The binder covers an exposed strand edge on SecB, a protein-export chaperone from Bacillus, along with the neighboring proline-rich tail and part of a helix.

Target sequence: MDETKYNDFIKKINLEKIELNSLMCNKNTSFNRSRELDIALEHDIKSIQKDGVELRVQIGFEVVAGESVGNEESIEDFQDESLLFRINFTLDLIYALKVDEEIDFLLGLDKEIKHFADNNVPVNAWPYAREMISSTTTRMGLPPLVIPPFIIGKF

Starting minibinder, 69 residues: HKHGPRWKRYFEEVEGPQGIIAFSFVVPADYTDDEVEEVEREVREALRNMSPGETVDEVIARVYRRLLN

Backbone model:
């Protein structure tokens, strides 16, 4: 990854829009909730698409709540009957270059774009994800789950 | 495999300006009891004094930002 190219890319790209692509959730109404639960969250980049001056990055989030969920290597391995809830959603982050000039700018930047997707896109998505998680847990009849800011979190 | 953040979630109540507020907060899973108590204290105090028009989410998020030094 070329740091000069990367810094130039960052200066020219703007987040235009975040769209919800998919949302699935499940609540276990038979779960005996204690006052203390474990929360695990994971996120991953699902796809990166370039189209002229537009960059579309899809990121997935998964959140589980239950007892002893912190010991698993991946939250995909948890059985739903052992959880209070599971929330899965994907977001499309749509970036545009703020240039009127060159539609080929994104060509040749694959390493820089991958680095951006891995390191910046989650930060850009985090406020939307936080709202999604809070509102979804509220709709489940639970106090809202408010997750911490991305910057210092456990990543 | 990817690993993400792991938290403990606590469920509490506090008397705010408009009555009882049921809330929850999270801390990193490796926080000590003293660290958990500090976060709870800060969230509880902020909710006691929340302004009209604020939501529980906004207040808790603000406390989290303050505790990141």
């Amino acid at each position: 990854m070329d740091e000069t190219k990367y810094n130039d890319f960052i200066k020219k790209i703007n987040l235009e829009k975040i769209e919800l692509n998919s949302l699935m959730c499940n609540k276990n109404t038979s779960f005996n909730r204690s006052r203390e639960l474990d929360i695990a969250l994971e996120h991953d980049i699902k796809s990166i698409q370039k189209d002229g001056v537009e960059l579309r990055v899809q990121i997935g989030f998964e959140v589980v709540a239950g007892e002893s969920v912190g010991n698993e290597e991946s939250i995909e391995d948890f059985q739903d009957e052992s959880l209070l809830f599971r929330i899965n959603f994907t977001l499309d982050l749509i970036y545009a270059l703020k240039v009127d000039e060159e539609i080929d700018f994104l060509l040749g930047l694959d390493k820089e774009i991958k680095h951006f997707a891995d390191n910046n896109v989650p930060v850009n998505a985090w406020p939307y994800a936080r709202e999604m998680i809070s509102s979804t847990t509220t709709r489940m009849g639970l106090p809202p789950l408010v997750i911490p800011p991305f910057i210092i979190g456990k990543f | 495999h990817k690993h993400g953040p792991r938290w403990k979630r606590y469920f509490e109540e506090v008397e705010g300006p408009q009555g009882i507020i049921a809330f929850s907060f999270v801390v990193p899973a490796d926080y000590t009891d003293d660290e958990v108590e500090e976060v709870e204290r800060e969230v509880r105090e902020a909710l006691r004094n929340m302004s009209p028009g604020e939501t529980v989410d906004e207040v808790i998020a603000r406390v989290y930002r303050r505790l990141l030094n």

Structures and outcomes are computed rather than measured, with each effect drawn from a comparison of predicted interfaces.

At the start, binder P5, W7, R9 and F11 pair backbone to backbone with target L41, I39, L37 and R35, extending the target's sheet. The binder's second strand and second helix rest against the target's tail, from P144 to P149.

## Candidate 1: P5M+A61V

P5M+A61V is predicted to weaken binding greatly. Beforehand, P5 in the binder's first strand touches target L41 and F155, while A61 in its second helix grazes target R130 and V146. The mutant cannot be placed reliably on the target, so contacts cannot show which mutation is responsible. The starting sequence remains the working design.

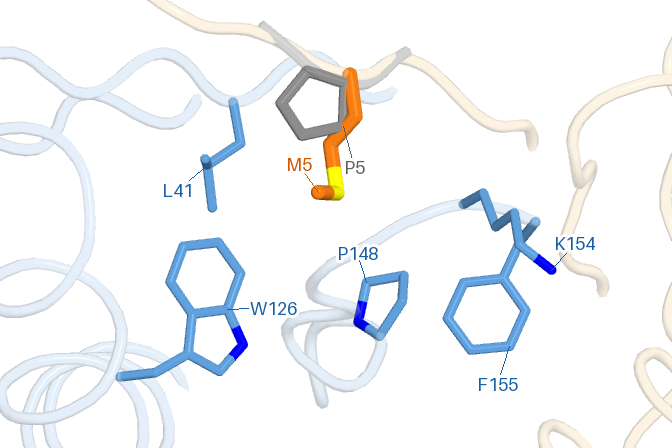
P5M with target L41, W126, P148, K154 and F155, showing the old side chain in gray, the new one in orange and target residues in blue. These views use one predicted model apiece and draw its polar contacts as dashes; the text follows the consensus of the predictions, so the two can differ.

## Candidate 2: F23L

F23L is predicted to be neutral and is not kept. This second-strand position only brushes the target, at P143 with phenylalanine and at P143, P144 and V146 with leucine. Neighboring binder S24 gains backbone hydrogen bonds to the tail while the first strand loses some contacts, changes that may offset each other.

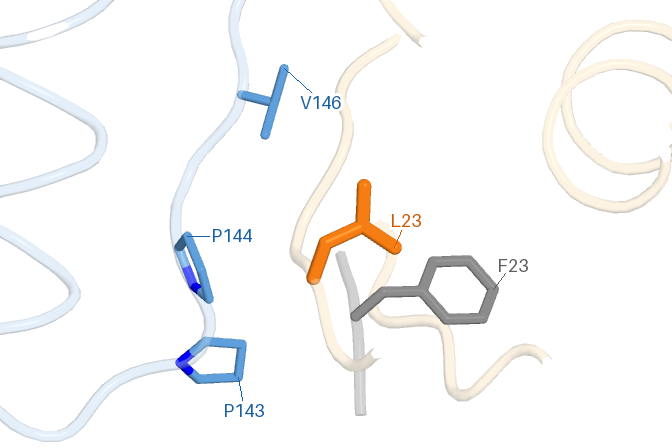
F23L beside target P143, P144 and V146.

## Candidate 3: S24T

By the model, S24T leaves the design about as likely to bind. Threonine preserves this second-strand position's hydrogen bond to the backbone of target P144 and, with its extra methyl group, also touches P143. Binder W7 gains target F155, but binder F11 loses target R33 and L37. Serine stays.

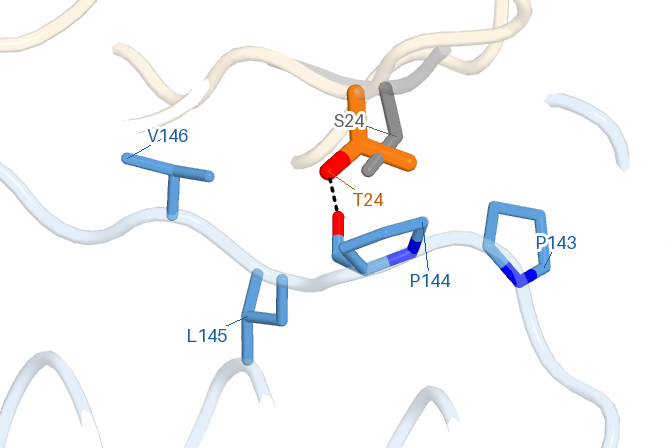
S24T with target P143, P144, L145 and V146.

## Candidate 4: F11Q+Y64L

Predicted binding is essentially unchanged by F11Q+Y64L. In the first strand, glutamine keeps the backbone pairing with target R35 and trades packing against R33, L37 and P143 for a hydrogen bond to R33. In the second helix, leucine gives up tyrosine's contacts with target V146 through P149. The contacts do not explain why these losses cost so little. Neither mutation is kept.

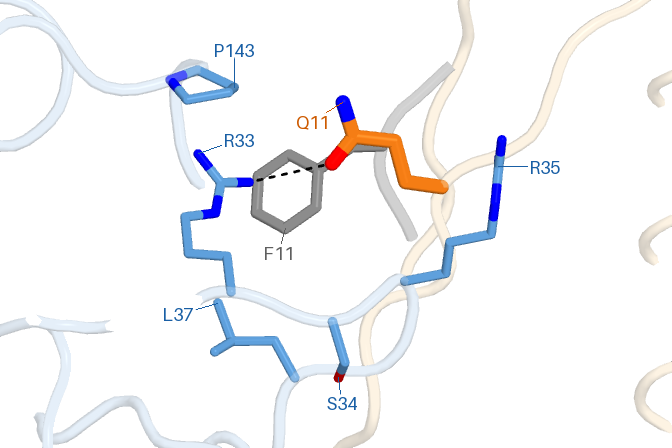
F11Q with target R33, S34, R35, L37 and P143.

## Candidate 5: P5Y

P5Y is predicted to strengthen binding greatly. Tyrosine retains proline's backbone pairing and packing with target L41. It leaves target F155, reaches H43 and W126, and hydrogen bonds to H43. A large ring with a polar tip plausibly suits this patch of aliphatic, aromatic and polar groups.

The binder also shifts: its H3 pairs with the backbone of target H43 and its K2 forms a salt bridge with target E76, while its S24 and D57 lose hydrogen bonds. This becomes the working design.

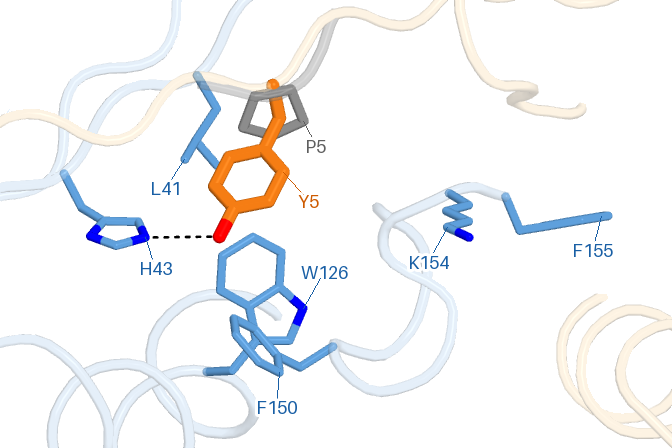
P5Y with target L41, H43, W126, F150, K154 and F155.

## Candidate 6: H1N+W7Y

H1N+W7Y is computed to be favorable, and both mutations are carried forward. The binder's first residue only skims the target in either form. In the first strand, tyrosine keeps target I39 and P148 but loses tryptophan's contacts with L41, W126, I147 and F155.

Elsewhere, binder Y31 and E35 engage target K154, and binder L68 meets target P149. The smaller ring may let the tail settle differently, although neither mutation is tested alone.

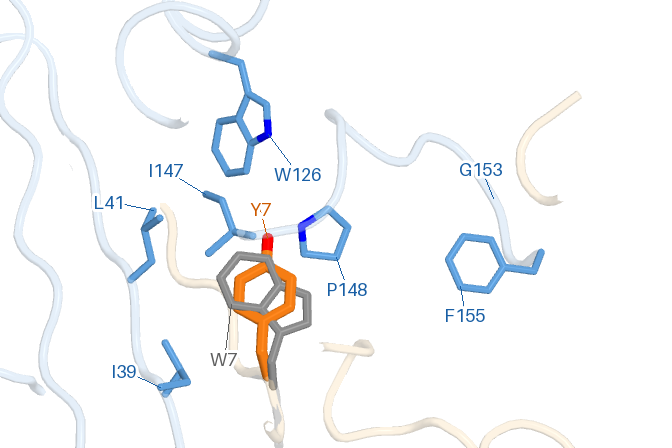
W7Y with target I39, L41, W126, I147, P148, G153 and F155.

## Candidate 7: E12S+V26A

With E12S+V26A, the design is predicted to bind more weakly, so neither is kept. Binder E12, in the first strand, has only a marginal contact with target R35, and serine makes no lasting one. Binder V26, in the second strand, sits against target P148, which alanine hardly reaches. Lost nonpolar packing is a plausible cause, but removing the glutamate's charge could also matter.

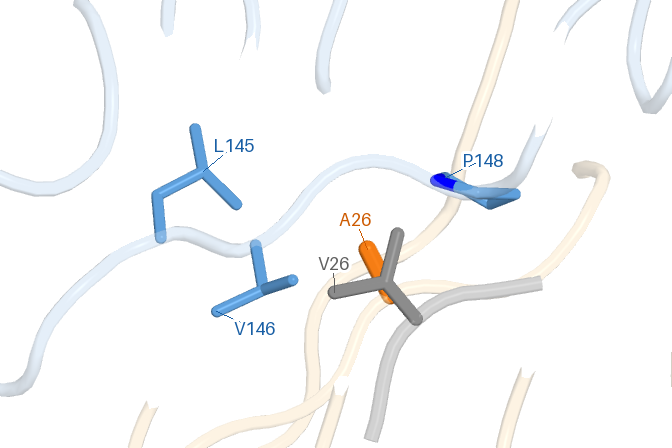
V26A beside target L145, V146 and P148.

## Candidate 8: K2L+Y5I

K2L+Y5I is predicted to be deleterious. In the binder's opening loop, leucine touches target E42 and D44 but cannot replace lysine's salt bridges to E42 and E76. At binder position 5, isoleucine keeps the backbone pairing and target W126, yet loses packing with L41, H43 and F150 and the hydrogen bond to H43. Either set of losses could account for the result, and the working design stands.

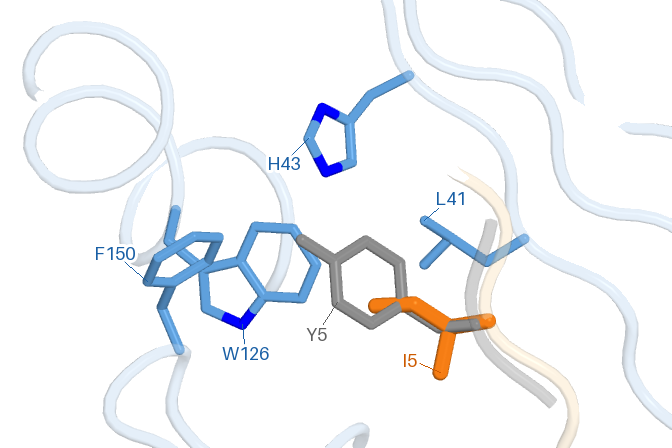
Y5I with target L41, H43, W126 and F150.

## Candidate 9: R9L

R9L makes the design more likely to bind, by the model, and is adopted. Arginine reaches from the first strand to target L37, P143 and L145 and hydrogen bonds to the tail's backbone. Leucine keeps the strand pairing and lies against target L37 and I39.

Binder S24 and V56 now engage target P144, and binder R6 regains a salt bridge with target E42. Removing a long, positively charged side chain from this nonpolar patch may be what helps.

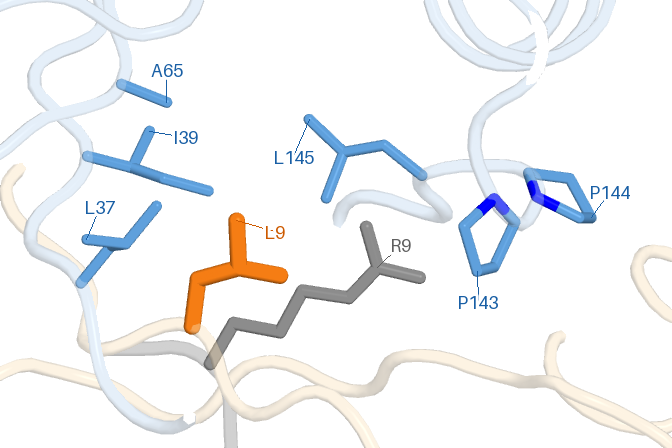
R9L with target L37, I39, A65, P143, P144 and L145.

## Candidate 10: R48E+R65D

The computed effect of R48E+R65D is neutral, and the pair is set aside. Position 48, in the binder's first helix, has no stable target contact either way. In the second helix, arginine grazes target P149, whereas aspartate forms a salt bridge with target R130. The charges match, but losses elsewhere, including binder R6's bridge to target E42, may cancel any benefit.

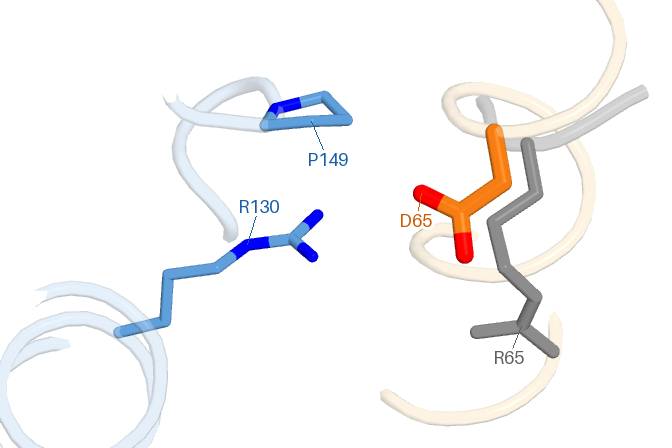
R65D with target R130 and P149.

## Candidate 11: H3N+R65D+L68F

The H3N+R65D+L68F candidate is predicted to bind more tightly and becomes the working design. In the opening loop, asparagine preserves histidine's contacts with target H43. Binder D65 again bridges to target R130. Further along the second helix, phenylalanine keeps target P149 and exchanges leucine's I151 and F155 contacts for P148 and I152. Binder G4 and Y5 also gain tail contacts.

Aromatic rings stack well against prolines, which makes L68F a plausible contributor, but the gain cannot be assigned to any one mutation.

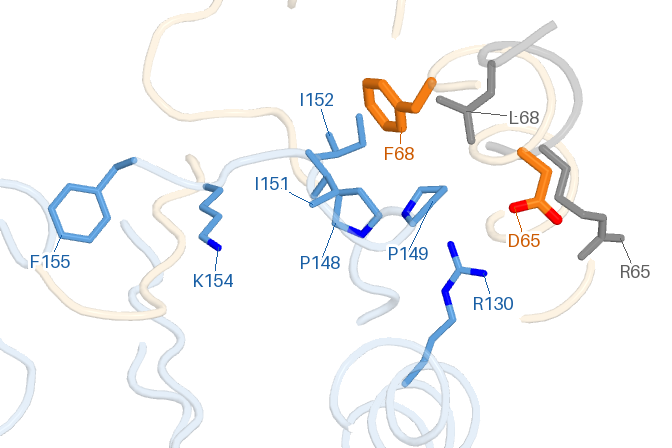
L68F and R65D with target R130, P148, P149, I151, I152, K154 and F155.

## Candidate 12: L9E

L9E is predicted neither to strengthen nor to weaken binding, so leucine stays. Glutamate holds the backbone pairing with target L37, and its side chain lies against I39 and L145 instead of L37 and I39. Since an acidic residue does about as well, the earlier R9L gain probably owes more to removing arginine than to adding hydrophobicity.

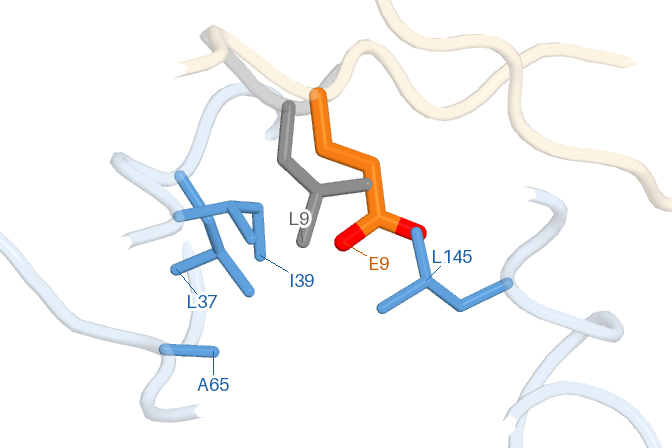
L9E with target L37, I39, A65 and L145.

## Candidate 13: Y5P

Y5P is computed to be unfavorable, and tyrosine is retained. Proline still pairs with target L41 and touches F155, but tyrosine's contacts with H43, W126, I151, G153 and K154 disappear. Binder N3 and G4 also lose their backbone hydrogen bonds to the target. This reversal supports the idea that tyrosine anchors this end of the strand.

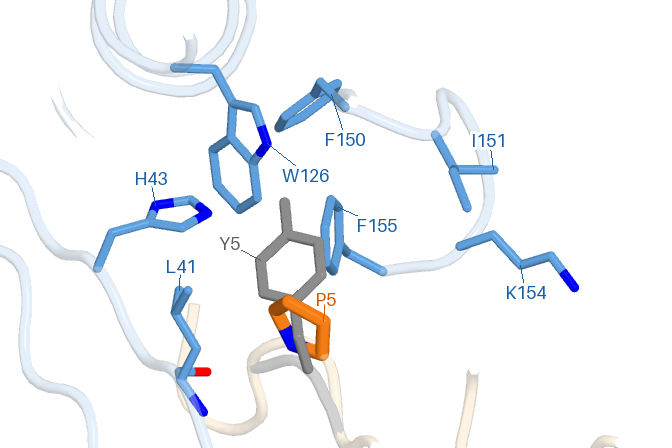
Y5P with target L41, H43, W126, F150, I151, K154 and F155.

## Candidate 14: K2R

K2R makes no appreciable difference to predicted binding and is not adopted. In the working design, this loop lysine now only skims target E42 and S74, and arginine is just as loosely associated with target K154. Little change is reasonable for a swap that preserves charge at the rim of the interface.

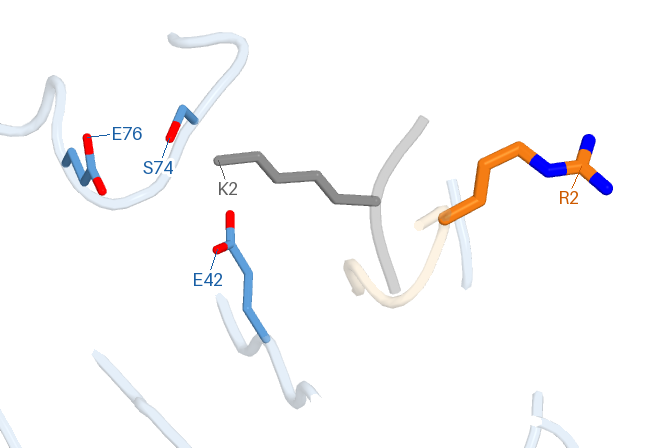
K2R with target E42, S74 and E76.

## Candidate 15: K8N

The model rates K8N as neutral. Lysine in the first strand forms salt bridges with target E36 and D38, while asparagine offers a hydrogen bond to D38. Salt bridges exposed to water often contribute little, which may be why an uncharged polar partner suffices. The working design keeps lysine.

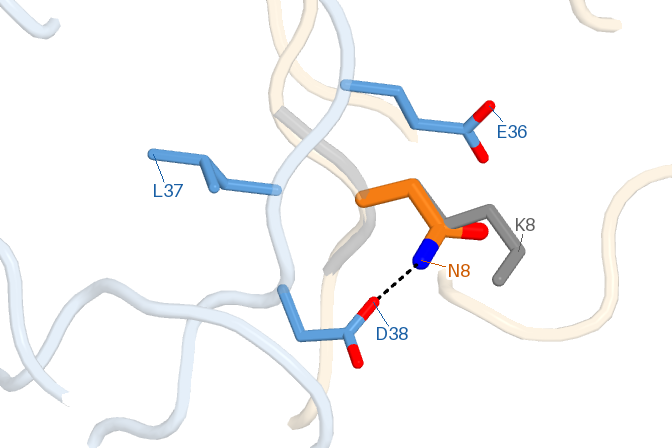
K8N beside target E36, L37 and D38.

## Candidate 16: E12Q

With E12Q, the design is predicted to bind about as tightly as before. Glutamate's salt bridge to target R35 gives way to a glancing contact, and binder K8 loses its bridge to target E36. These charge pairs along the first strand appear dispensable. The mutation is not kept.

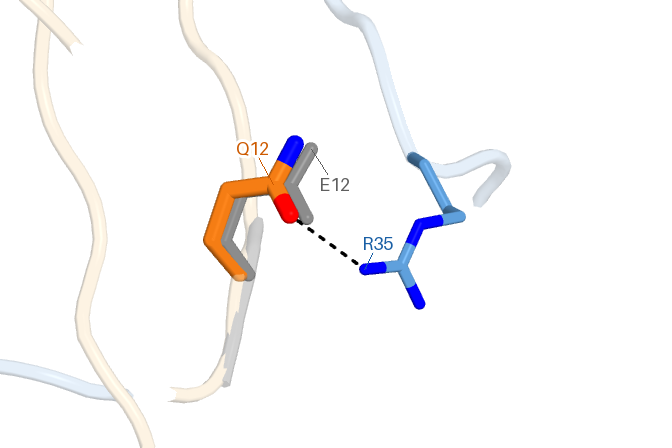
E12Q beside target R35.

## The resulting design

The best design overall is candidate 11, which carries H1N+H3N+P5Y+W7Y+R9L+R65D+L68F relative to the start. It is predicted to bind far more tightly than the starting design, and its interface is modelled with confidence.

Final sequence: NKNGYRYKLYFEEVEGPQGIIAFSFVVPADYTDDEVEEVEREVREALRNMSPGETVDEVIARVYDRLFN

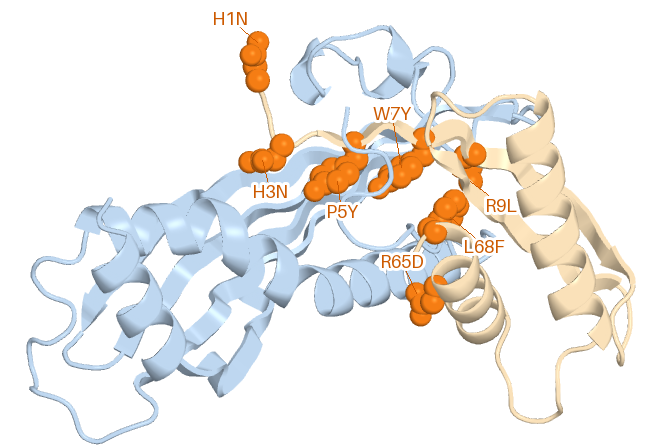
The whole final complex, with the target in pale blue, the binder in pale orange and side chains that differ from the start as orange spheres.

## What this target wants

The predictions favor a binder strand that pairs with the target's edge from R35 to H43, through binder positions 3, 5, 7, 9 and 11. The clearest side-chain preference is tyrosine at position 5, against target L41, H43 and W126. Position 9 does better with leucine than arginine, and glutamate is tolerated. Tyrosine at 7 is supported only as part of a pair of mutations. Uncharged polar residues serve about as well as charged ones at 8 and 12.

Against the target's tail, the favored design presents nonpolar and aromatic side chains at binder positions 26, 60, 64 and 68, with D65 facing target R130. F68 and D65 are supported only within a combination, and Y64 can give way to leucine alongside F11Q at no clear cost.

The predictions argue against proline at binder position 5 and arginine at 9. Methionine or isoleucine at 5 and alanine at 26 also look risky, though each comes with a partner mutation (A61V, K2L and E12S, respectively) that may explain the predicted loss.